# Fitting a nanobody to an expansin-like fungal protein

Let us begin with an alanine. It sat on a helix of our target, a protein from Agaricomycetes distantly related to plant expansins, and although its side chain is only a methyl group, the starting nanobody gathered hydrophobic residues all around it. The structures and binding effects here came from model predictions, so experiments might tell a different story.

Here was the target: MRSFAVFTLLAAVITTSLANPASSLTKRAAEYSNNCKGSGLCSNTIRSDCEKAIATVNPSSSYSDQAQFSVGHCYMIYATNGAGAQEVSGQTIIDTANTILENCSGVCGSYGTNNVGCSSCHVTLNYRSA

And here was the starting nanobody: QVQLVESGGGLVQPGGSLRLSCAASGRGLNKIRINWVRQPPGKGLEWVSGILPKYDFTVYADSVEGRFTIIRDNDKKMVYLQMTSLKTEDTAVYYCAKDNLYSGRRTRLELSEGQGTQVTVSS

Folding the sequences together gives this model.
């Protein structure tokens, strides 16, 4: 009966991982792996430049692979990683970039745009030398 | 919450000038981006210009850059669109609109509660 109690503790550990539904119960379909990676020069010092770069995006326009928006030390790109043109609205780029700024304390990162049929489509914010 | 009403439209000839006004009321004007959008006859809404709450940073659609100037006066709670070198393709109903560009939430341009202001450019 003590061996079953050890099994119950292992089940409780599995139940504890159920408290994190993104990591424990279901595998998501292939999605872009969101991250806050970037240059070692990424910091709040470039936040204003990234906010300005986001503001240059026309929300009413369509953009395809390799669309770039840069202000000062901030570089922003929409990329499809070989999935073709994969046009998205400027609003989608804005929303994705704002999510990076909200979730990435160093400002830089790469987040998926969630286009139907494109798991590799994303927006990146990163440092650049001006 | 900020409420917006636009005015100042009219009939002008190609090459002419016109200044649109957007009167703001309510609280938080200094925390939102104010925009101009337009609807040409038989077409959807097209973003024209915006001015950030921070930095006094102005942005323009390619089609109007160099011809239009957006101006914010926070003391008077006014935003203007100074239009010059007007072309027939600038004919549209113009609205001012607001958004919170930096919320991290899905942002939407929210049009004014007004009917828009008609700009007609014809000779």
């Amino acid at each position: 009966m003590r061996s079953f109690a050890v099994f119950t503790l292992l089940a409780a550990v599995i139940t504890t991982s159920l408290a994190n539904p993104a990591s424990s119960l279901t595998k998501r379909a292939a999605e872009y792996s969101n991250n806050c990676k970037g240059s070692g020069l990424c910091s709040n010092t470039i936040r204003s430049d990234c906010e300005k770069a986001i503001a240059t995006v026309n929300p009413s326009s369509s953009y395809s692979d390799q669309a770039q928006f840069s202000v000062g030390h901030c570089y922003m790109i929409y990329a499809t990683n070989g999935a073709g043109a994969q046009e998205v609205s400027g609003q989608t780029i804005i929303d994705t970039a704002n999510t990076i700024l909200e979730n990435c304390s160093g400002v830089c990162g790469s987040y998926g745009t969630n286009n139907v049929g494109c798991s590799s489509c994303h927006v990146t914010l990163n440092y650049r030398s001006a | 919450q900020v409420q917006l009403v636009e005015s100042g439209g009219g009939l002008v000839q190609p090459g002419g000038s016109l200044r649109l006004s957007c009167a703001a009321s309510g609280r938080g004007l200094n925390k939102i981006r104010i925009n101009w959008v337009r609807q040409p006859p038989g077409k959807g809404l097209e973003w024209v210009s915006g001015i950030l709450p921070k930095y006094d940073f102005t942005v323009y659609a390619d089609s109007v850059e160099g011809r239009f100037t957006i101006i914010r006066d926070n003391d008077k709670k006014m935003v203007y669109l100074q239009m010059t070198s007007l072309k027939t393709e600038d004919t549209a109903v113009y609205y001012c609109a607001k958004d919170n560009l930096y919320s991290g939430r899905r942002t939407r341009l929210e049009l004014s509660e007004g009917q828009g202001t008609q700009v007609t450019v014809s000779s």

I will number residues sequentially along each chain, without an antibody scheme, which makes our alanine target Ala55. A script chose the mutations, building each candidate on the best design so far, which I will call the parent sequence.

## The long loop and the face against Ala55

The first candidate carried N100R/T107R, in the nanobody's long third loop. Asn100 had no steady partner, while Thr107 hydrogen-bonded to target Gln91 and Asp95 through both backbone and side chain. The predicted binding call was a large loss. No reliable pose emerged, so we cannot say which arginine mattered, or whether it took both.

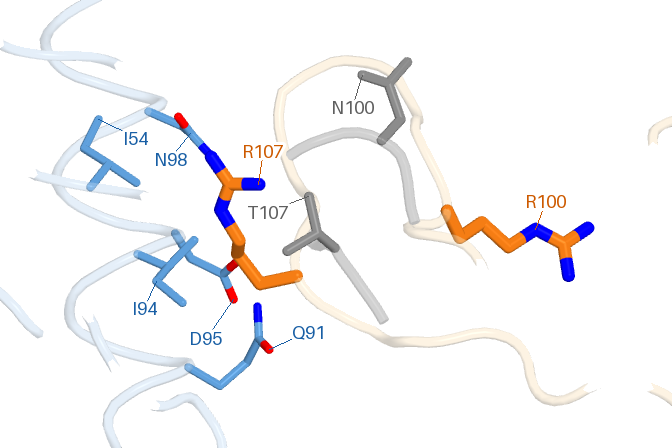
Here are T107R and N100R, old side chains in gray and new in orange, with target Gln91, Asp95 and Asn98 in blue. Here and below, any dashes link polar atoms that lie close in one sampled model; the description keeps to bonds found in a majority of the models.

Next came F57W/L109M. Binder Phe57 lay against target Lys52, Ala55 and Thr56, and binder Leu109 grazed target Pro59. As for binding, this pair was predicted to hold the target far more loosely, with no dependable placement. Perhaps tryptophan was too bulky for that stretch of helix, although it was not tested alone.

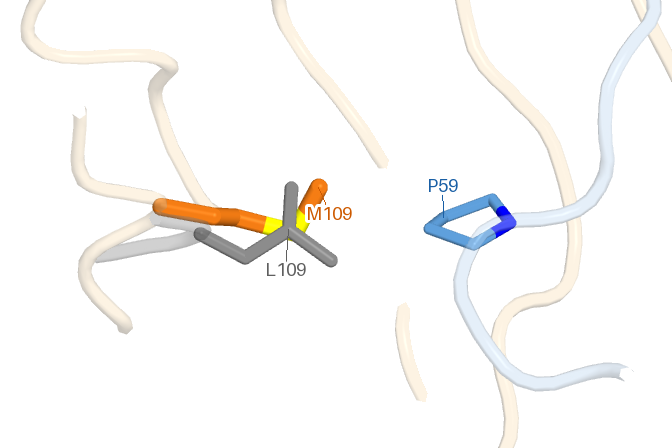
This is L109M beside target Pro59.

L52Y/L101Y replaced two leucines that both touched target Ala55. Binder Leu101 also reached target Ile54 and Ile94 and made a backbone hydrogen bond to target Asn98. The mutations yielded a binder expected to grip much less firmly than the parent sequence. Its pose was uncertain, but one guess is that the larger rings crowded the space around the alanine.

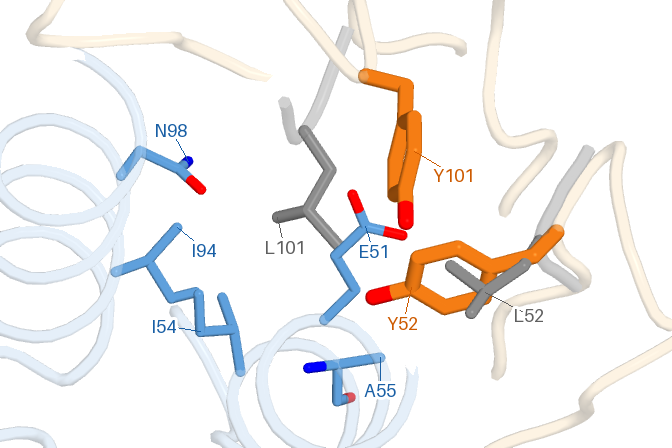
L101Y and L52Y appear with target Ile54, Ala55, Ile94 and Asn98.

Now consider N100R/S103K/T107R. Binder Ser103, like Asn100, had no lasting contact, and Thr107 was the link to target Gln91 and Asp95. The computed verdict was a large loss of binding, again without a trustworthy pose. Adding the lysine did not rescue the two arginines in this background.

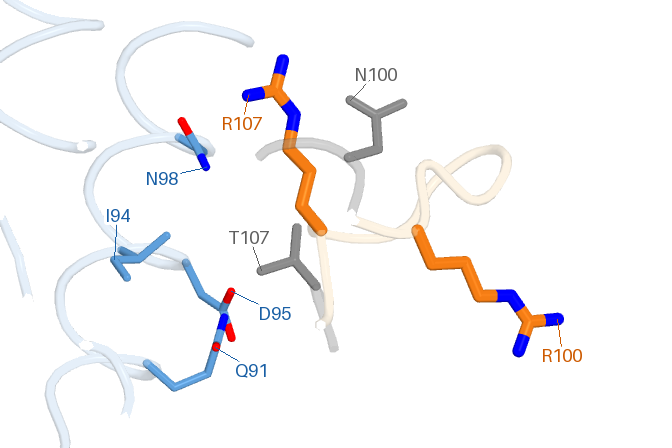
T107R and N100R are drawn with target Gln91, Ile94, Asp95 and Asn98.

Y55E/V59Y/G104D reached across the site. Binder Tyr55 rested on target Ser48 and Lys52 and hydrogen-bonded to Glu51; binder Val59 met target Ala55 and Thr56; binder Gly104 brushed target Asn98. This candidate was modelled as binding far more loosely, and its contacts could not be assigned. A glutamate facing target Glu51 could have been repelled, though either accompanying mutation might also have hurt.

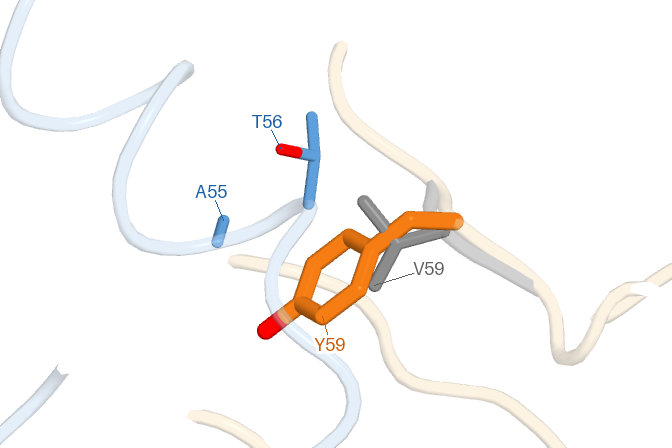
Here is V59Y with target Ala55 and Thr56.

## Positions in and around the binding loops

With P53V/T107R, the script changed binder Pro53, which had no steady contact, along with Thr107 and its hydrogen bonds to target Gln91 and Asp95. The result was a binder predicted to grip far more firmly, and it became the parent sequence.

Binder Arg107 gave up those hydrogen bonds and lay against target Asn98, while Val53 still had no regular partner. The contacts alone do not explain so large a gain. Proline restricts the backbone, so replacing it may have let the second loop seat its neighbours better, but neither mutation was tried by itself.

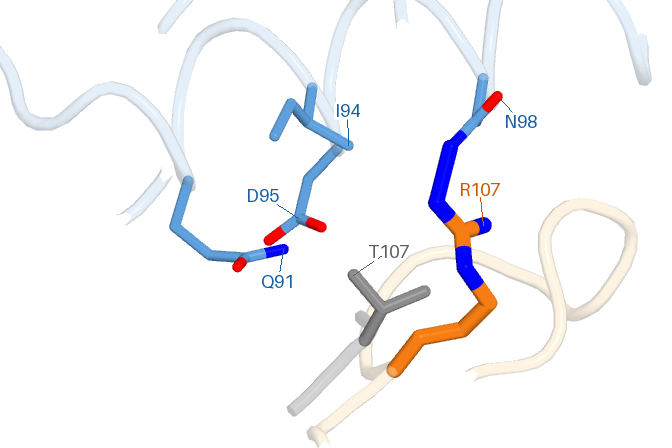
T107R is shown among target Gln91, Ile94, Asp95 and Asn98.

Onto that parent went R33Q/N100R/S103K. Binder Arg33 had hydrogen-bonded to the backbone of target Ala55, whereas Asn100 and Ser103 had no stable contacts. The predicted binding call was a gain, and all three mutations were carried forward.

The pose shifted. Binder Gln33 only grazed target Ala55, binder Arg100 grazed target Asn98, and Lys103 found no steady partner. Elsewhere, binder Arg107 acquired a backbone hydrogen bond to target Gln91. The benefit may therefore have come from reseating the nanobody. Notice that N100R and S103K had both appeared in a losing candidate: a failed combination did not condemn its members.

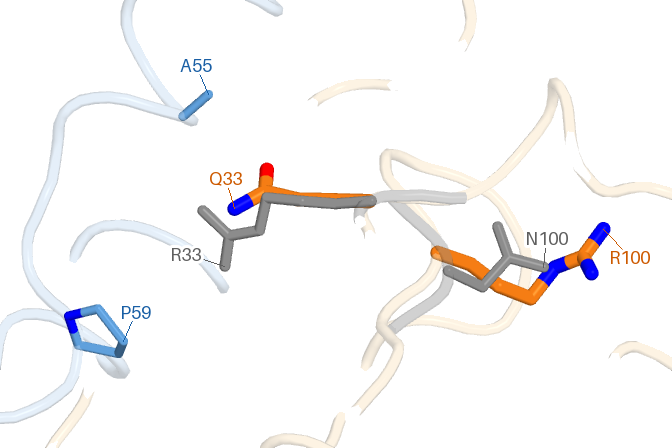
R33Q and N100R appear with target Ala55 and Pro59.

Then came V59F/L101R/R107N. Binder Val59 still sat on target Ala55 and Thr56, binder Leu101 by now had no steady contact, and Arg107 held its backbone bond to target Gln91. For this trio, the prediction was much looser binding than the parent sequence, with no settled pose. Both aromatic replacements for Val59 had now appeared in losing candidates, suggesting limited room there, although neither came alone.

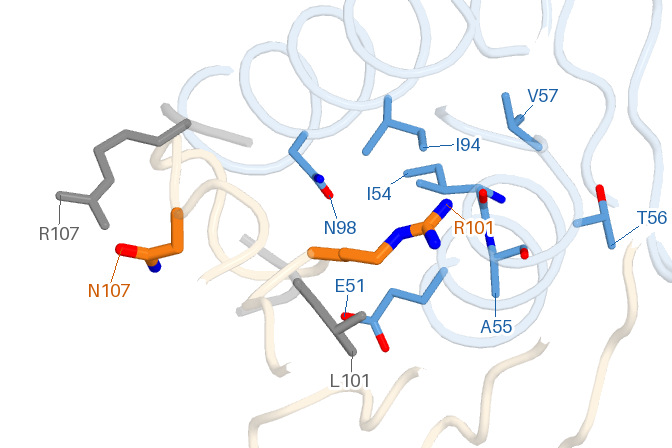
L101R and R107N are shown with target Glu51, Ile54, Ala55, Ile94 and Asn98.

## The aromatic pair along the Glu51 helix

Y55K/G104H/R105V changed binder Tyr55, which leaned on target Ser48, Glu51 and Lys52 and hydrogen-bonded to that glutamate. Binder Gly104 had no regular contact, and Arg105 just reached target Glu102. This yielded a binder computed to grip far less firmly, and it could not be placed reliably. You might have expected lysine to suit a glutamate, but opposite charge may have been no substitute for the ring's broad surface.

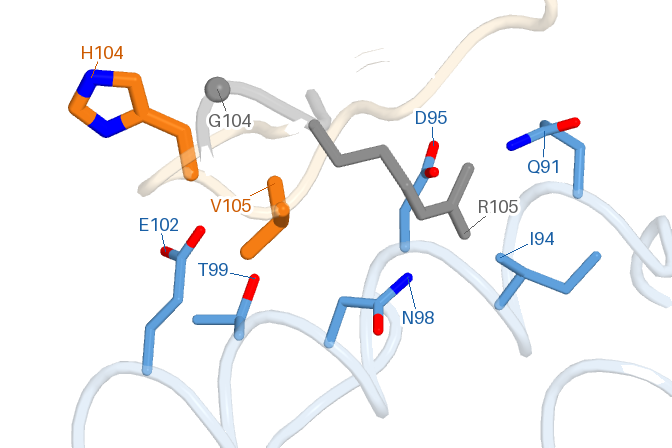
Here are R105V and G104H with target Asp95, Asn98 and Glu102.

In F57Q/G104V, the binder's phenylalanine had covered target Lys52, Ala55 and Thr56, while its glycine touched nothing consistently. The modelled binding call was a heavy loss, with no clear pose to inspect. Glutamine may have been a poor match for the methyl groups and lysine stem under the ring, or valine may have strained a loop that relied on glycine's flexibility.

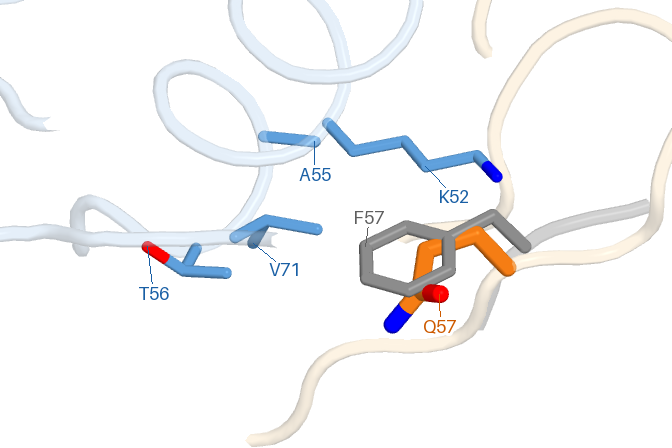
F57Q is drawn with target Lys52, Ala55, Thr56 and Val71.

Y55E/F57D/Y102H changed both rings lying along the target helix from Ser48 to Thr56, plus binder Tyr102, which lightly touched target Glu51, Asn98, Leu101 and Glu102. On binding, the forecast was a far looser hold, and no convincing complex formed. Trading aromatic surface for carboxylates near target Glu51 plausibly cost packing and added repulsion.

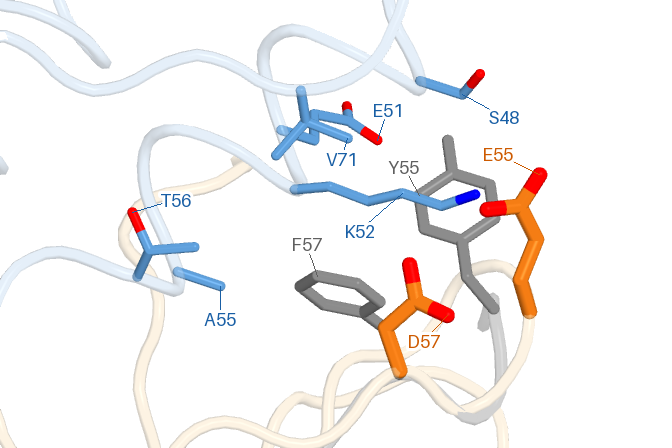
F57D and Y55E appear with target Ser48, Glu51, Lys52, Ala55 and Thr56.

Q33I/Y55K/R107K altered the binder's glancing contact with target Ala55, its tyrosine on target Ser48, Glu51 and Lys52, and its arginine bonded to target Gln91. It produced a binder expected to grip much less firmly, with its position unresolved. Lysine kept the charge at binder position 107, and a backbone bond needs no particular side chain, so I would suspect the missing tyrosine first.

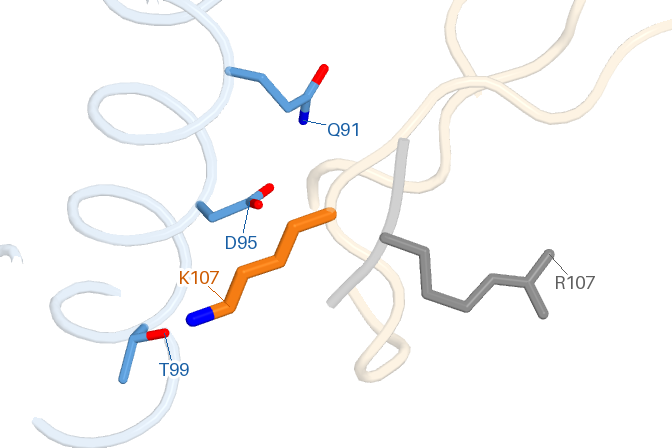
This is R107K with target Gln91, Asp95 and Thr99.

Y55Q/Y102L offered neutral replacements for binder Tyr55, hydrogen-bonded to target Glu51, and binder Tyr102, which skimmed that glutamate and the target helix bearing Asn98. The predicted call was a large loss of binding, without an interpretable pose. Acidic, basic and neutral polar substitutes for Tyr55 had now all accompanied losses. That pointed toward the ring itself, although other mutations were always present.

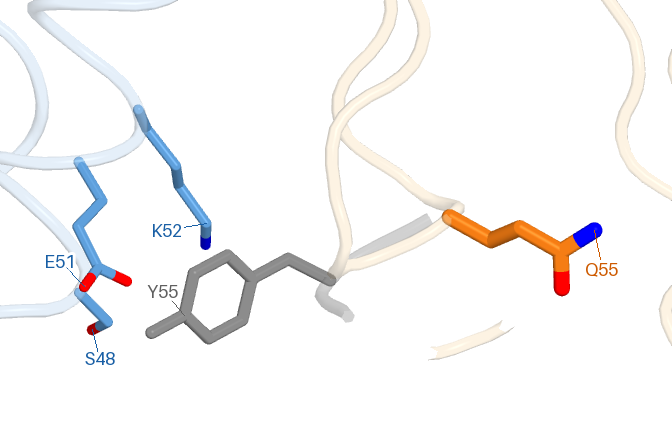
Y55Q is shown beside target Ser48, Glu51 and Lys52.

## The second loop and the rim of the site

Q33R/V53P/R108K restored two starting residues and exchanged one positive side chain for another. Binder Gln33 had brushed target Ala55, binder Val53 had no steady partner, and Arg108 had brushed target Gln91. This candidate was predicted to bind far more loosely, and no credible pose remained.

Apart from Lys108, it matched the earlier N100R/S103K/T107R candidate, so binder positions 33 and 53 probably mattered, singly or together, despite their scant contact. Proline may have constrained the loop, or Arg33 may have been incompatible with Arg100; every candidate containing both of those arginines lost.

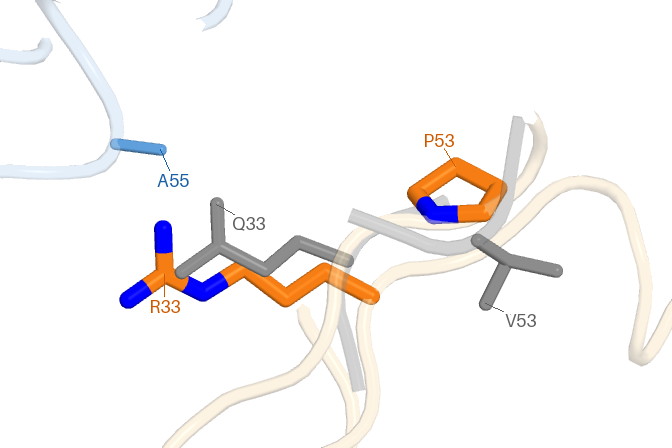
Here are Q33R and V53P with target Ala55.

For L52G/R105N, the binder's leucine had been resting on target Glu51 and Lys52, and its arginine had made only passing contact with target Glu102. The pair yielded a binder modelled to grip far less firmly. There was no reliable structure to read, but glycine would have removed the leucine's packing surface and could have loosened the loop.

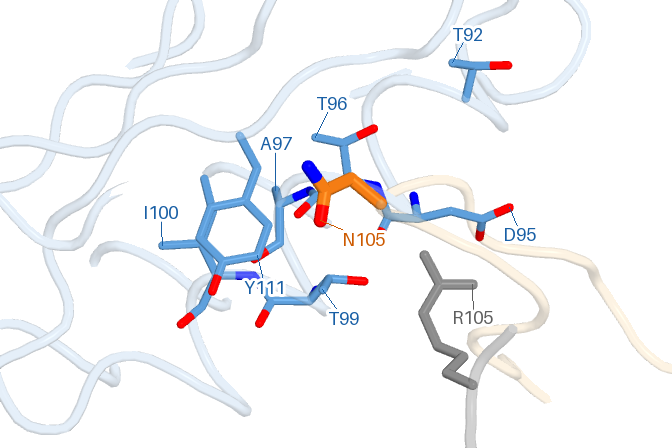
R105N appears with target Thr92, Asp95, Thr96 and Thr99.

R105P/R106S replaced binder Arg105, at the fringe of target Glu102, and binder Arg106, which had no lasting contact. The computed binding call was essentially no change, and the parent sequence stayed. Neither new residue engaged the target steadily, and the backbone bond from binder Arg107 to target Gln91 disappeared. That bond and both replaced arginines therefore seemed dispensable, which made L52G the likelier culprit in the previous candidate.

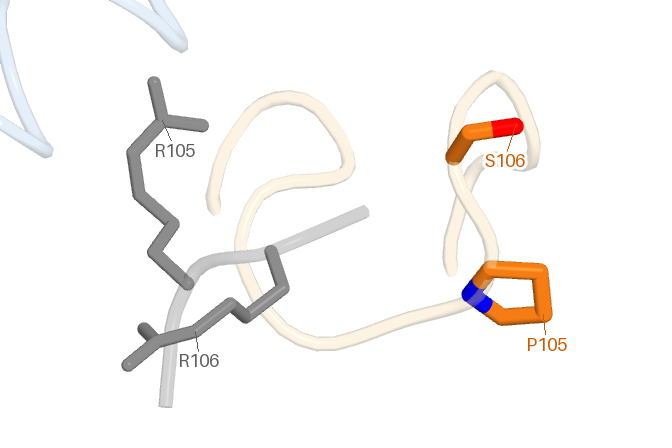
This view shows R105P and R106S, with no target residue close enough to be drawn.

## The whole interface

The best design overall carried R33Q/P53V/N100R/S103K/T107R and was predicted to bind far better than the start, with a confidently modelled interface.

Its sequence was: QVQLVESGGGLVQPGGSLRLSCAASGRGLNKIQINWVRQPPGKGLEWVSGILVKYDFTVYADSVEGRFTIIRDNDKKMVYLQMTSLKTEDTAVYYCAKDRLYKGRRRRLELSEGQGTQVTVSS

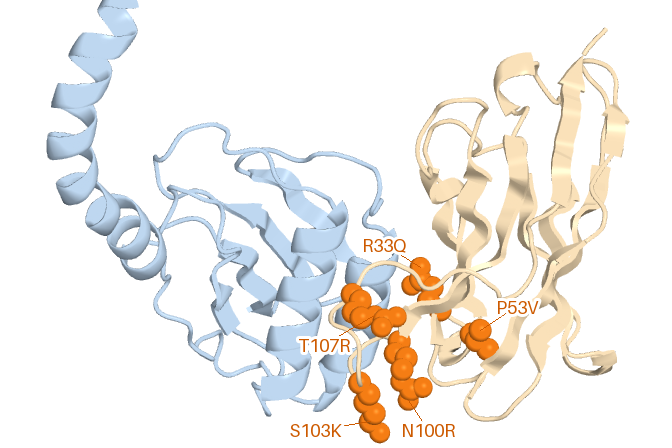
The whole complex shows the target in pale blue and the binder in pale orange, with side chains that differ from the start as orange spheres.

So what did this target want? The predictions favored hydrophobic and aromatic cover for its helix from Ser48 to Thr56. On the binder, that meant a leucine at 52 against target Glu51 and Lys52, a tyrosine at 55 combining packing with a hydrogen bond to target Glu51, and a phenylalanine at 57 with a compact valine at 59 over target Ala55 and Thr56. Binder Trp47, never mutated, lay on target Asn58 and Pro59 with a backbone bond to Ser60, and binder Leu109 joined it on that proline.

Around this core, the predictions favored binder Val53 together with Arg107, followed by Gln33, Arg100 and Lys103 as a group, and they tolerated proline and serine at 105 and 106. They disfavored candidates that put charged or small polar residues at 55 or 57, enlarged 52, 57 or 59, stripped the side chain from 52, or restored Arg33 and Pro53 together. Since those mutations always came in combinations, the case against any single one remained an inference.